Side-chain changes in a minibinder against a DUF1653 protein

The target is a DUF1653 domain-containing protein from the unclassified Parcubacteria group.

Target sequence: MDPARVRPGVYRHYKGSDYLVFGSALDANTGEEMLFYRSYLGGGGCIWVRPRKEFFEEIEKEGYKGPRFRPVRQF

Starting binder sequence: MSLSLSEEIHEAFLRIATKQANGKKPTKKEVRELERLMNLDEDGSMSASFNSSTKTLRIVLRDKNGDPVLTADIDVPVKEDDDQ

Backbone model:
């Protein structure tokens, strides 16, 4: 029963930036599945956490329609 | 053979996490090395839990038997919707 069912890999944010996804983690308080990731080769030095649901959510923003992140290369 | 795969992943991850804790950015080489090591880790020796009350990510690295080898806690900043 491993909550890390998201495949680690490189994912592309809808704005074009790439991120290295390490895996997922359950929120100890809510049980929500969160992804933890960071900027792949660009700016930003922080590890970020975002709900898995939001990470893969279909969005319509700034002329884009599609998933917030899409896989580029999976491990 | 100097280090096991799980030990190599641990060292690569901690180097990045330690820089983050000190307000520094990892190099592209460091990020690529972690990516390479994770690509080799088909069993998924790194796992994590998140505590939304403390905004802390707990990383656990395990050996081939599933035993924890190391635990690290990382503060995670509040996420924005933009470039995150």
């Amino acid at each position: 029963m491993d909550p890390a069912r998201v495949r680690p890999g490189v994912y592309r944010h809808y704005k074009g930036s790439d991120y290295l996804v390490f895996g997922s983690a359950l929120d100890a308080n809510t049980g929500e599945e969160m992804l933890f990731y960071r900027s792949y080769l660009g700016g930003g030095g922080c590890i970020w956490v975002r709900p898995r649901k939001e990470f893969f959510e279909e969005i319509e923003k700034e002329g884009y329609k599609g998933p917030r992140f899409r896989p580029v290369r999976q491990f | 053979m100097s280090l096991s795969l799980s030990e190599e992943i641990h060292e690569a991850f901690l180097r990045i996490a330690t820089k983050q804790a000190n307000g520094k950015k990892p190099t592209k080489k460091e990020v690529r090395e972690l990516e390479r090591l994770m690509n080799l880790d088909e069993d998924g020796s790194m796992s994590a839990s998140f505590n939304s009350s403390t905004k802390t990510l707990r990383i656990v690295l395990r050996d081939k038997n599933g035993d924890p080898v190391l635990t690290a806690d990382i503060d995670v900043p509040v996420k924005e919707d933009d470039d995150q």

Nothing here is measured in an assay; every structure and every effect on binding is a model's prediction.

Trial 1 makes K28R and F50I in the starting binder, our parent sequence, and scores below it. The parent's Lys28 rests on target Leu41. Its Phe50 pairs through the backbone with target Leu26 and Ala28 and lies against Asp27, Met34 and Val49. The variant has no reliable placement on the target, so we can only infer that isoleucine may fill this space less well than a flat ring.

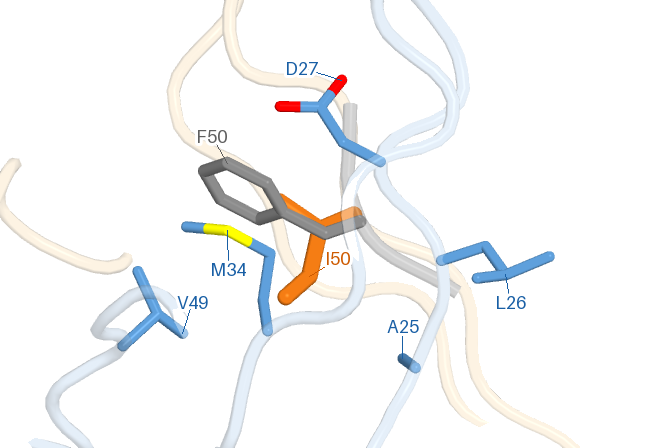
F50I near target Leu26, Asp27, Met34 and Val49, with the old side chain gray, the new one orange and target residues blue. Only one of the repeated predictions is pictured each time, with dashes for its possible hydrogen bonds; the description keeps to bonds found in a majority of the models.

Trial 2, with L57E, K79I and D82N, scores far below the parent sequence. Binder Leu57 originally meets target Phe36, Lys79 meets target Trp48, and the Asp82 backbone hydrogen bonds to target His13. The new contacts are uncertain, but placing a carboxylate against nonpolar Phe36 is a plausible cost.

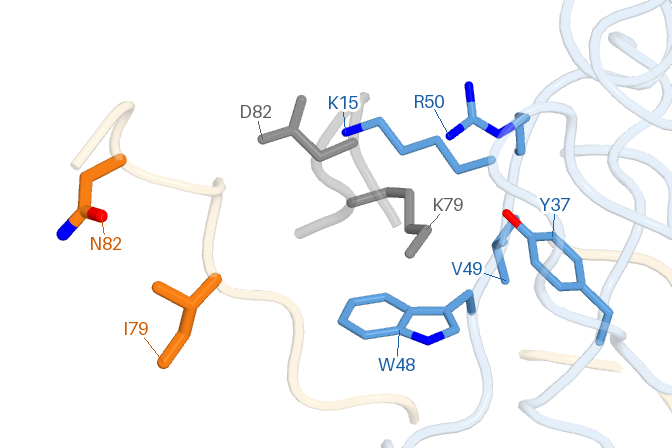
K79I and D82N, overlaid on the parent's pose, near target Lys15, Trp48 and Arg50.

In trial 3, L57T with P77F is computed to be unfavorable. Threonine offers target Phe36 less nonpolar surface, while phenylalanine replaces a rigid loop proline lying on target Cys46 and Trp48. Either could matter, and the predicted complex is too uncertain to decide.

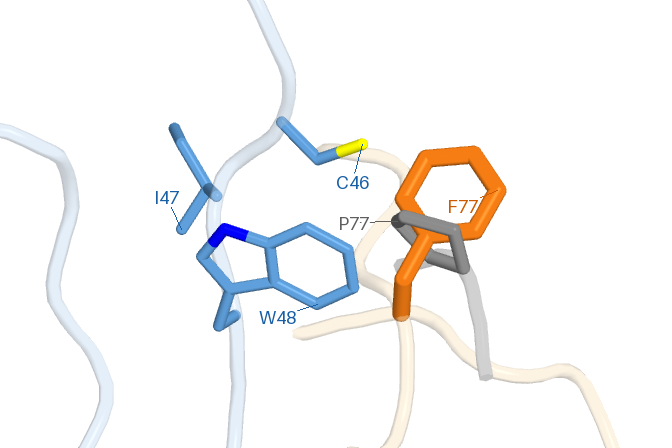
P77F beside target Cys46, Ile47 and Trp48.

Trial 4 pairs E35Y with F50H and scores far below the parent sequence. Glu35, on the binder's second helix, hydrogen bonds to target Tyr40 and forms a salt bridge with Arg73. Tyrosine cannot supply that charge, and histidine makes binder position 50 more polar. Both are possible causes, though no dependable pose emerges.

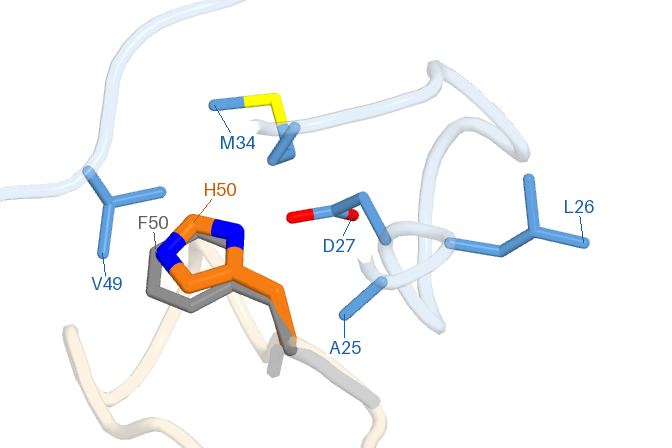
F50H among target Leu26, Asp27, Met34 and Val49.

Trial 5 combines Q20M, F50Y and N51S, and is computed to be unfavorable. In the parent, Gln20 hydrogen bonds to the backbone of target Ile47, and Asn51 to target Asn29. Methionine lacks the amide, serine has less reach, and tyrosine adds a hydroxyl near nonpolar target residues. Where these side chains settle is unresolved.

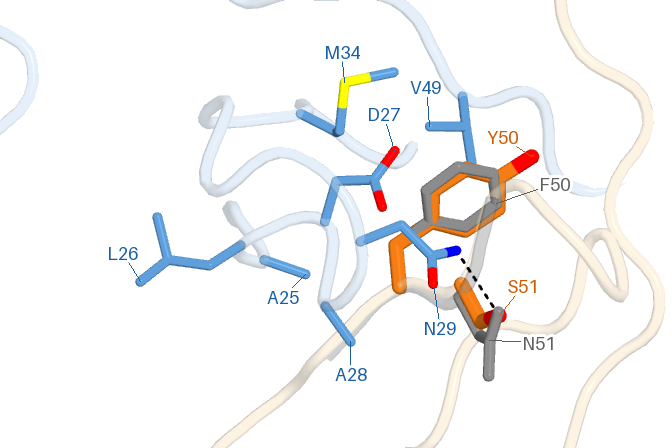
F50Y and N51S near target Asp27, Asn29, Met34 and Val49.

With E35W and L57I, trial 6 scores far below the parent sequence. Tryptophan removes the charge that pairs with target Arg73, and isoleucine alters the shape presented to target Phe36. Without a trustworthy pose, the resemblance to trial 4 only suggests that an aromatic ring suits binder position 35 poorly.

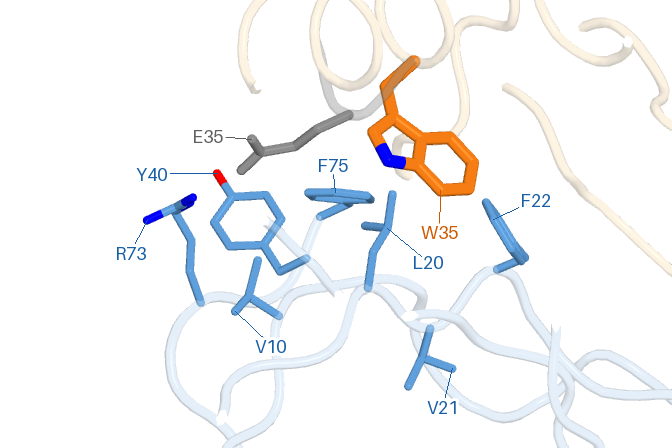
E35W, overlaid on the parent's pose, near target Phe22, Tyr40, Arg73 and Phe75.

Trial 7 introduces F13V, P26H and M46H, which together are computed to be unfavorable. The original residues touch target Phe22 and Ile47, Arg38, and Phe36, respectively. A smaller valine and a polar histidine at 46 may cover the target's aromatic rings less well, although the variant cannot be placed with confidence.

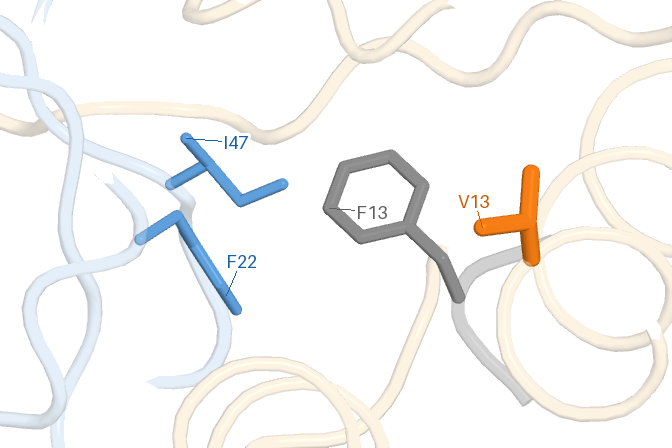
F13V, overlaid on the parent's pose, beside target Phe22 and Ile47.

Trial 8, M46A with F50Y, scores below the parent sequence. Alanine removes most of the side chain that reaches target Phe36, and tyrosine again adds a hydroxyl to the binder's pairing strand. The binding geometry is unsettled, and the effects cannot be separated.

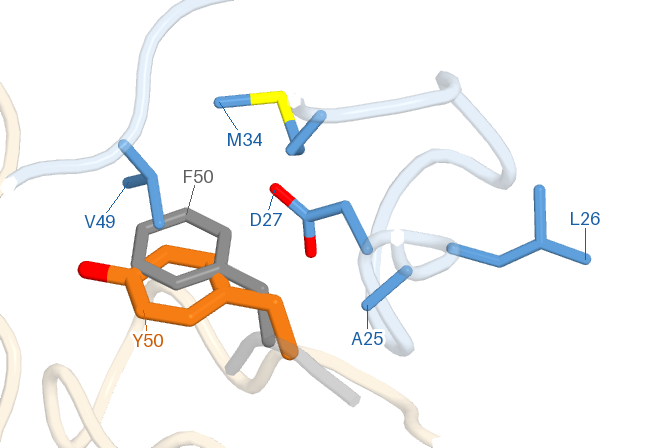
F50Y near target Leu26, Asp27, Met34 and Val49.

The changes in trial 9, E35S, K79E and Q84E, are computed to be unfavorable. Binder Lys79 sits near target Arg50, so reversing its charge could ease repulsion. However, serine gives up the salt bridge to target Arg73, and Q84E adds charge where the tail meets target His13. No firm pose shows how these effects balance.

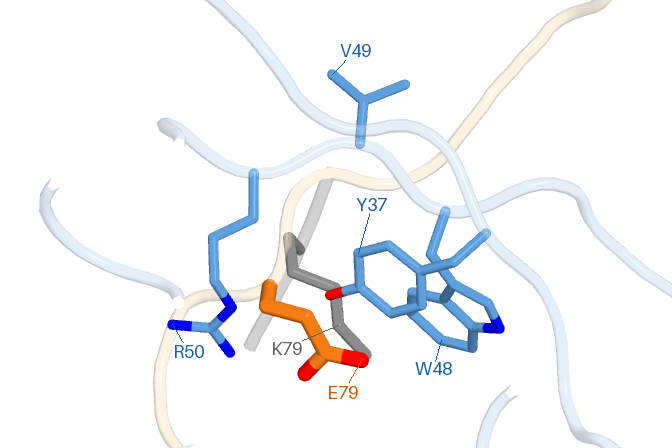
K79E beside target Tyr37, Trp48 and Arg50.

Trial 10 makes F50I and D83N and scores far below the parent sequence. Binder Asp83 hydrogen bonds to target Tyr19 through its backbone, which asparagine retains. As in trial 1, the lost ring at binder position 50 is suspect, but the uncertain structure leaves the larger drop unexplained.

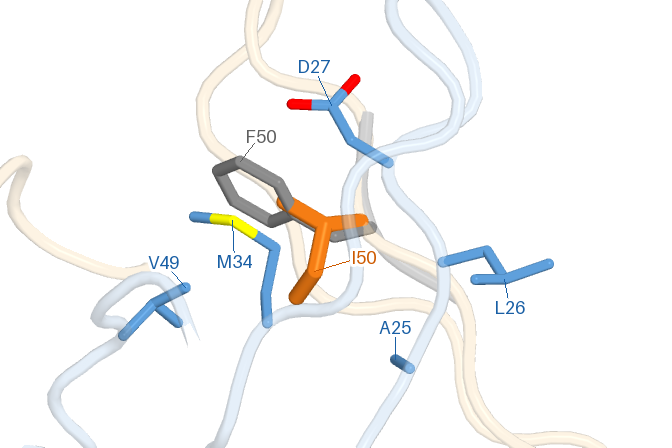
F50I among target Ala25, Leu26, Asp27, Met34 and Val49.

In trial 11, M38T, S52K and E80W are computed to be strongly unfavorable. Binder Met38 nestles among target Pro8, Phe22 and Phe75, Ser52 hydrogen bonds to target Asp27 and Asn29, and Glu80 has no lasting contact. Threonine may underfill the first site and lysine crowd the second, though the variant's own contacts are unknown.

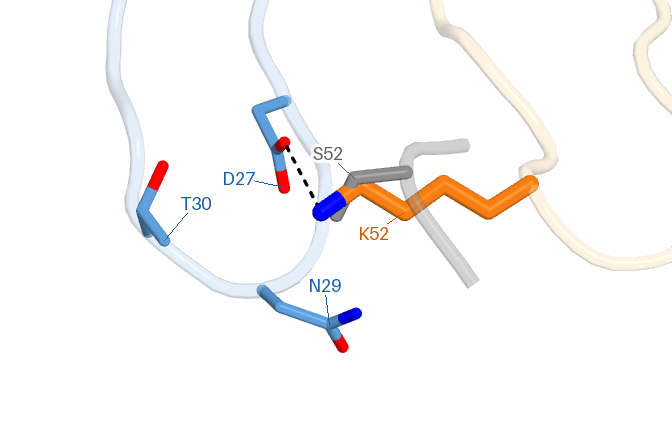
S52K near target Asp27, Asn29 and Thr30.

Trial 12 carries L57V and Q84Y and scores below the parent sequence. Valine shortens the reach toward target Phe36, while tyrosine enlarges the terminal residue lying on target His13. Either could disturb the fit, which is not reliably modelled.

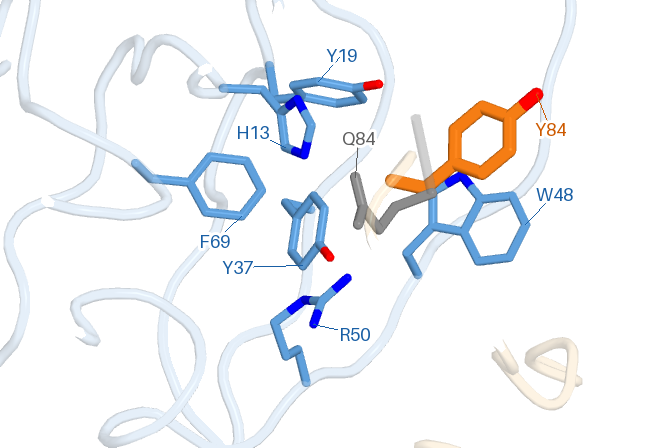
Q84Y near target His13, Tyr19, Tyr37 and Trp48.

Trial 13, L57A with V78A, scores far below the parent sequence. The variant has no clear pose, but binder Val78 only grazes target Trp48 in the parent, so losing leucine's contact with target Phe36 seems the likelier cause. The starting binder remains the parent sequence.

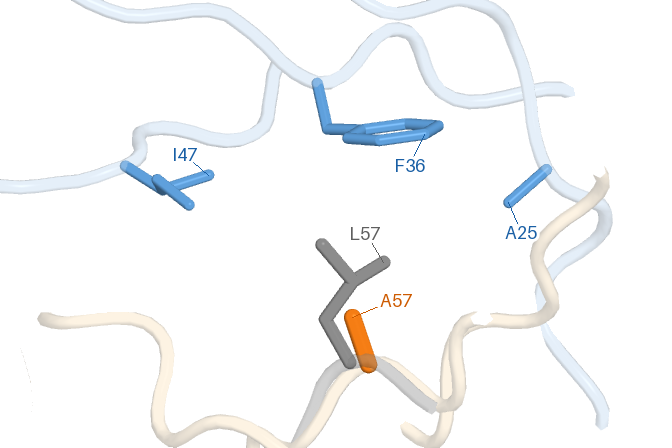
L57A beside target Ala25, Phe36 and Ile47.

Trial 14 makes Q20E and P77K and scores far above the parent sequence. On the binder's first helix, Glu20 trades glutamine's hydrogen bond to target Ile47 for a salt bridge with Arg38, and lies against target Gly45 and Cys46. Binder Lys77 keeps proline's contacts with target Cys46 and Trp48 and adds backbone hydrogen bonds with Ile47 and Val49. Proline has no backbone NH to donate, so replacing it may permit this strand-like pairing, although phenylalanine there did not rescue trial 3.

Elsewhere, binder Phe13 loses touch with target Ile47, and binder Ile59 with target Phe36. The new salt bridge and pairing plausibly outweigh these losses, but neither change can be credited alone. Both enter the parent sequence.

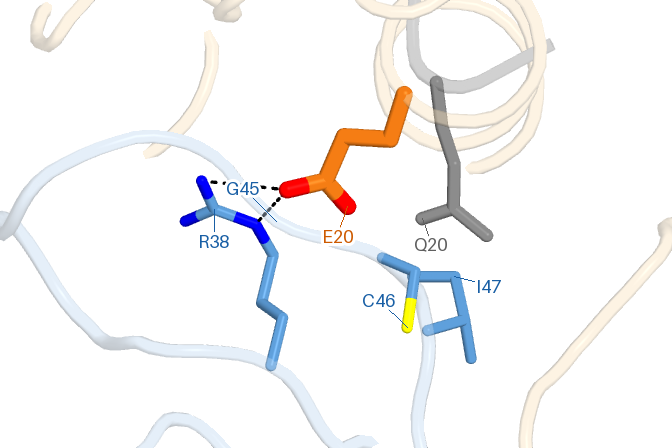
Q20E with target Arg38, Gly45, Cys46 and Ile47.

In trial 15, L57M and D83V score below this new parent sequence. Methionine still meets target Phe36, while valine loses aspartate's marginal contact with target His13, and binder Glu20 slips off target Gly45. These small differences do not clearly explain the result. Neither change is kept.

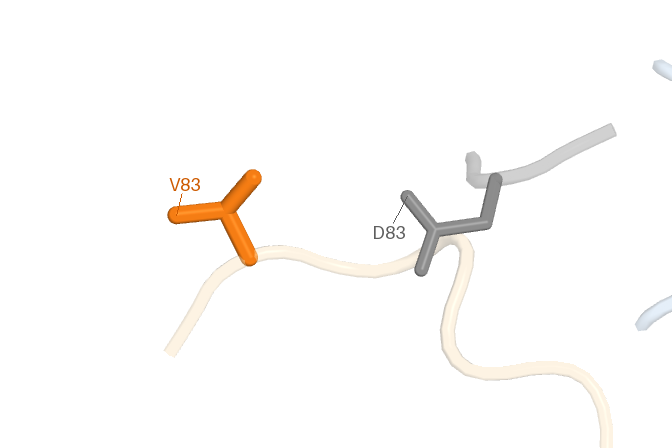
D83V, with the earlier binder overlaid on the new pose and no target residue close enough to draw.

Trial 16 pairs M38V with E42Q and is computed to be strongly unfavorable. Binder Val38 still touches target Pro8 and Phe75 but no longer reaches Phe22, and binder Met46 loses target Phe36. Binder position 42 has no persistent contact before or after, which points to the shorter side chain at 38 as the probable cause. The parent sequence stands.

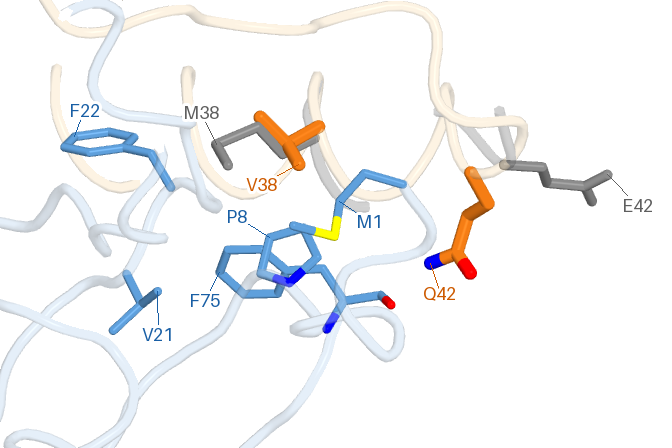
M38V and E42Q with target Pro8, Phe22 and Phe75.

Trial 17, with M46P and S49I, is computed to be favorable. In the binder's loop, Pro46 touches target Phe22 as well as Phe36, where methionine met only Phe36. On the first strand, Ile49 rests on target Ala28, where serine merely brushed Ala25 and Leu26. Binder Asp43 also gains a salt bridge with target Arg5, and binder Ser45 a hydrogen bond to the Phe22 backbone. Proline may hold the loop in a suitable shape, as histidine and alanine would not, though isoleucine may contribute too. Both changes are carried forward.

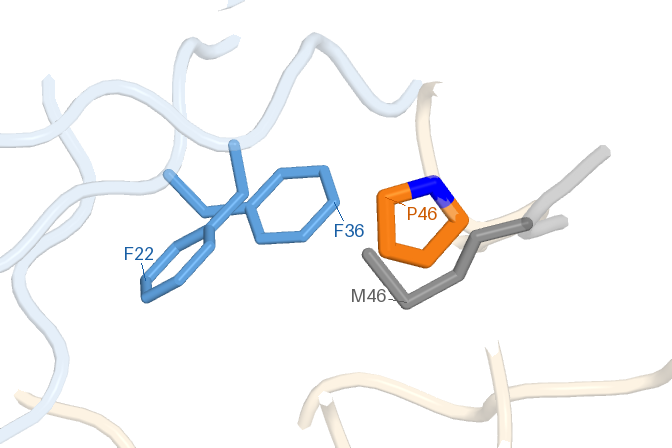
M46P beside target Phe22 and Phe36.

Trial 18 combines I59V, K79G and E80S and scores above the parent sequence. Binder position 59 has no stable target contact in either form. Gly79 keeps the backbone pairing with target Val49 but sheds lysine's contacts with Trp48 and Arg50, and the Ser80 backbone now hydrogen bonds to that arginine. Binder Asp81 gains a hydrogen bond to target His13, and Glu20 to the backbone of target Gly45. Meanwhile, binder Val78 leaves target Val49, and Asp83 loses a salt bridge with target Lys61.

Glycine's flexibility may let the tail settle differently. Removing a positive charge near target Arg50 could also help, but trials 2 and 9 did that alongside other changes and scored below their parent. All three changes are kept.

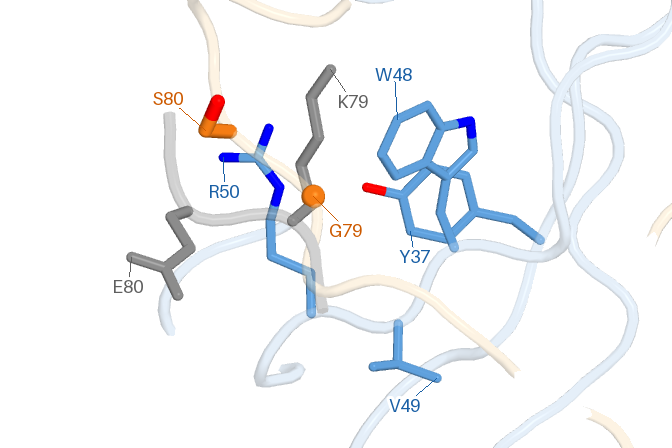
K79G and E80S near target Tyr37, Trp48, Val49 and Arg50.

The best design overall carries Q20E, M46P, S49I, I59V, P77K, K79G and E80S. It scores far above the starting binder, and its interface is predicted with confidence.

Final binder sequence: MSLSLSEEIHEAFLRIATKEANGKKPTKKEVRELERLMNLDEDGSPSAIFNSSTKTLRVVLRDKNGDPVLTADIDVKVGSDDDQ

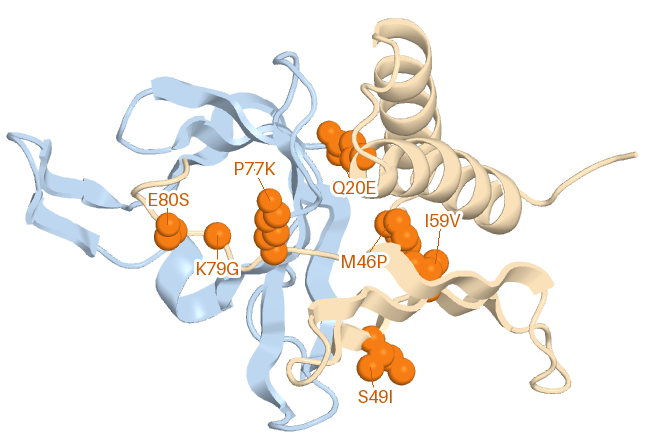
The whole final complex, with the target pale blue, the binder pale orange and side chains that differ from the start as orange spheres.

The predictions favor a binder that covers target Phe22, Phe36 and Phe75 with well-fitted nonpolar side chains, here Phe13, Leu34, Met38, Pro46 and Leu57. They also favor backbone pairing, from binder Phe50 to target Leu26 and Ala28, and from binder Lys77 and Gly79 to the stretch from target Ile47 to Val49. That suggests phenylalanine at 50 with a nonpolar neighbor at 49, a free backbone NH at 77, and small residues at 79 and 80. Around this core, acidic binder residues meet target arginines: Glu20 with Arg38, Glu35 with Arg73, Asp43 with Arg5, and Asp81 with Arg50 and Arg68. Small polar residues at binder positions 51 to 53 serve target Asp27 and Asn29.

The predictions argue against replacing binder Phe50 or Leu57, even conservatively, shortening Met38, removing the charge of Glu35, or putting a long side chain at 52. Since every trial makes several changes at once, these preferences are inferences, best supported where the same position recurs with different companions.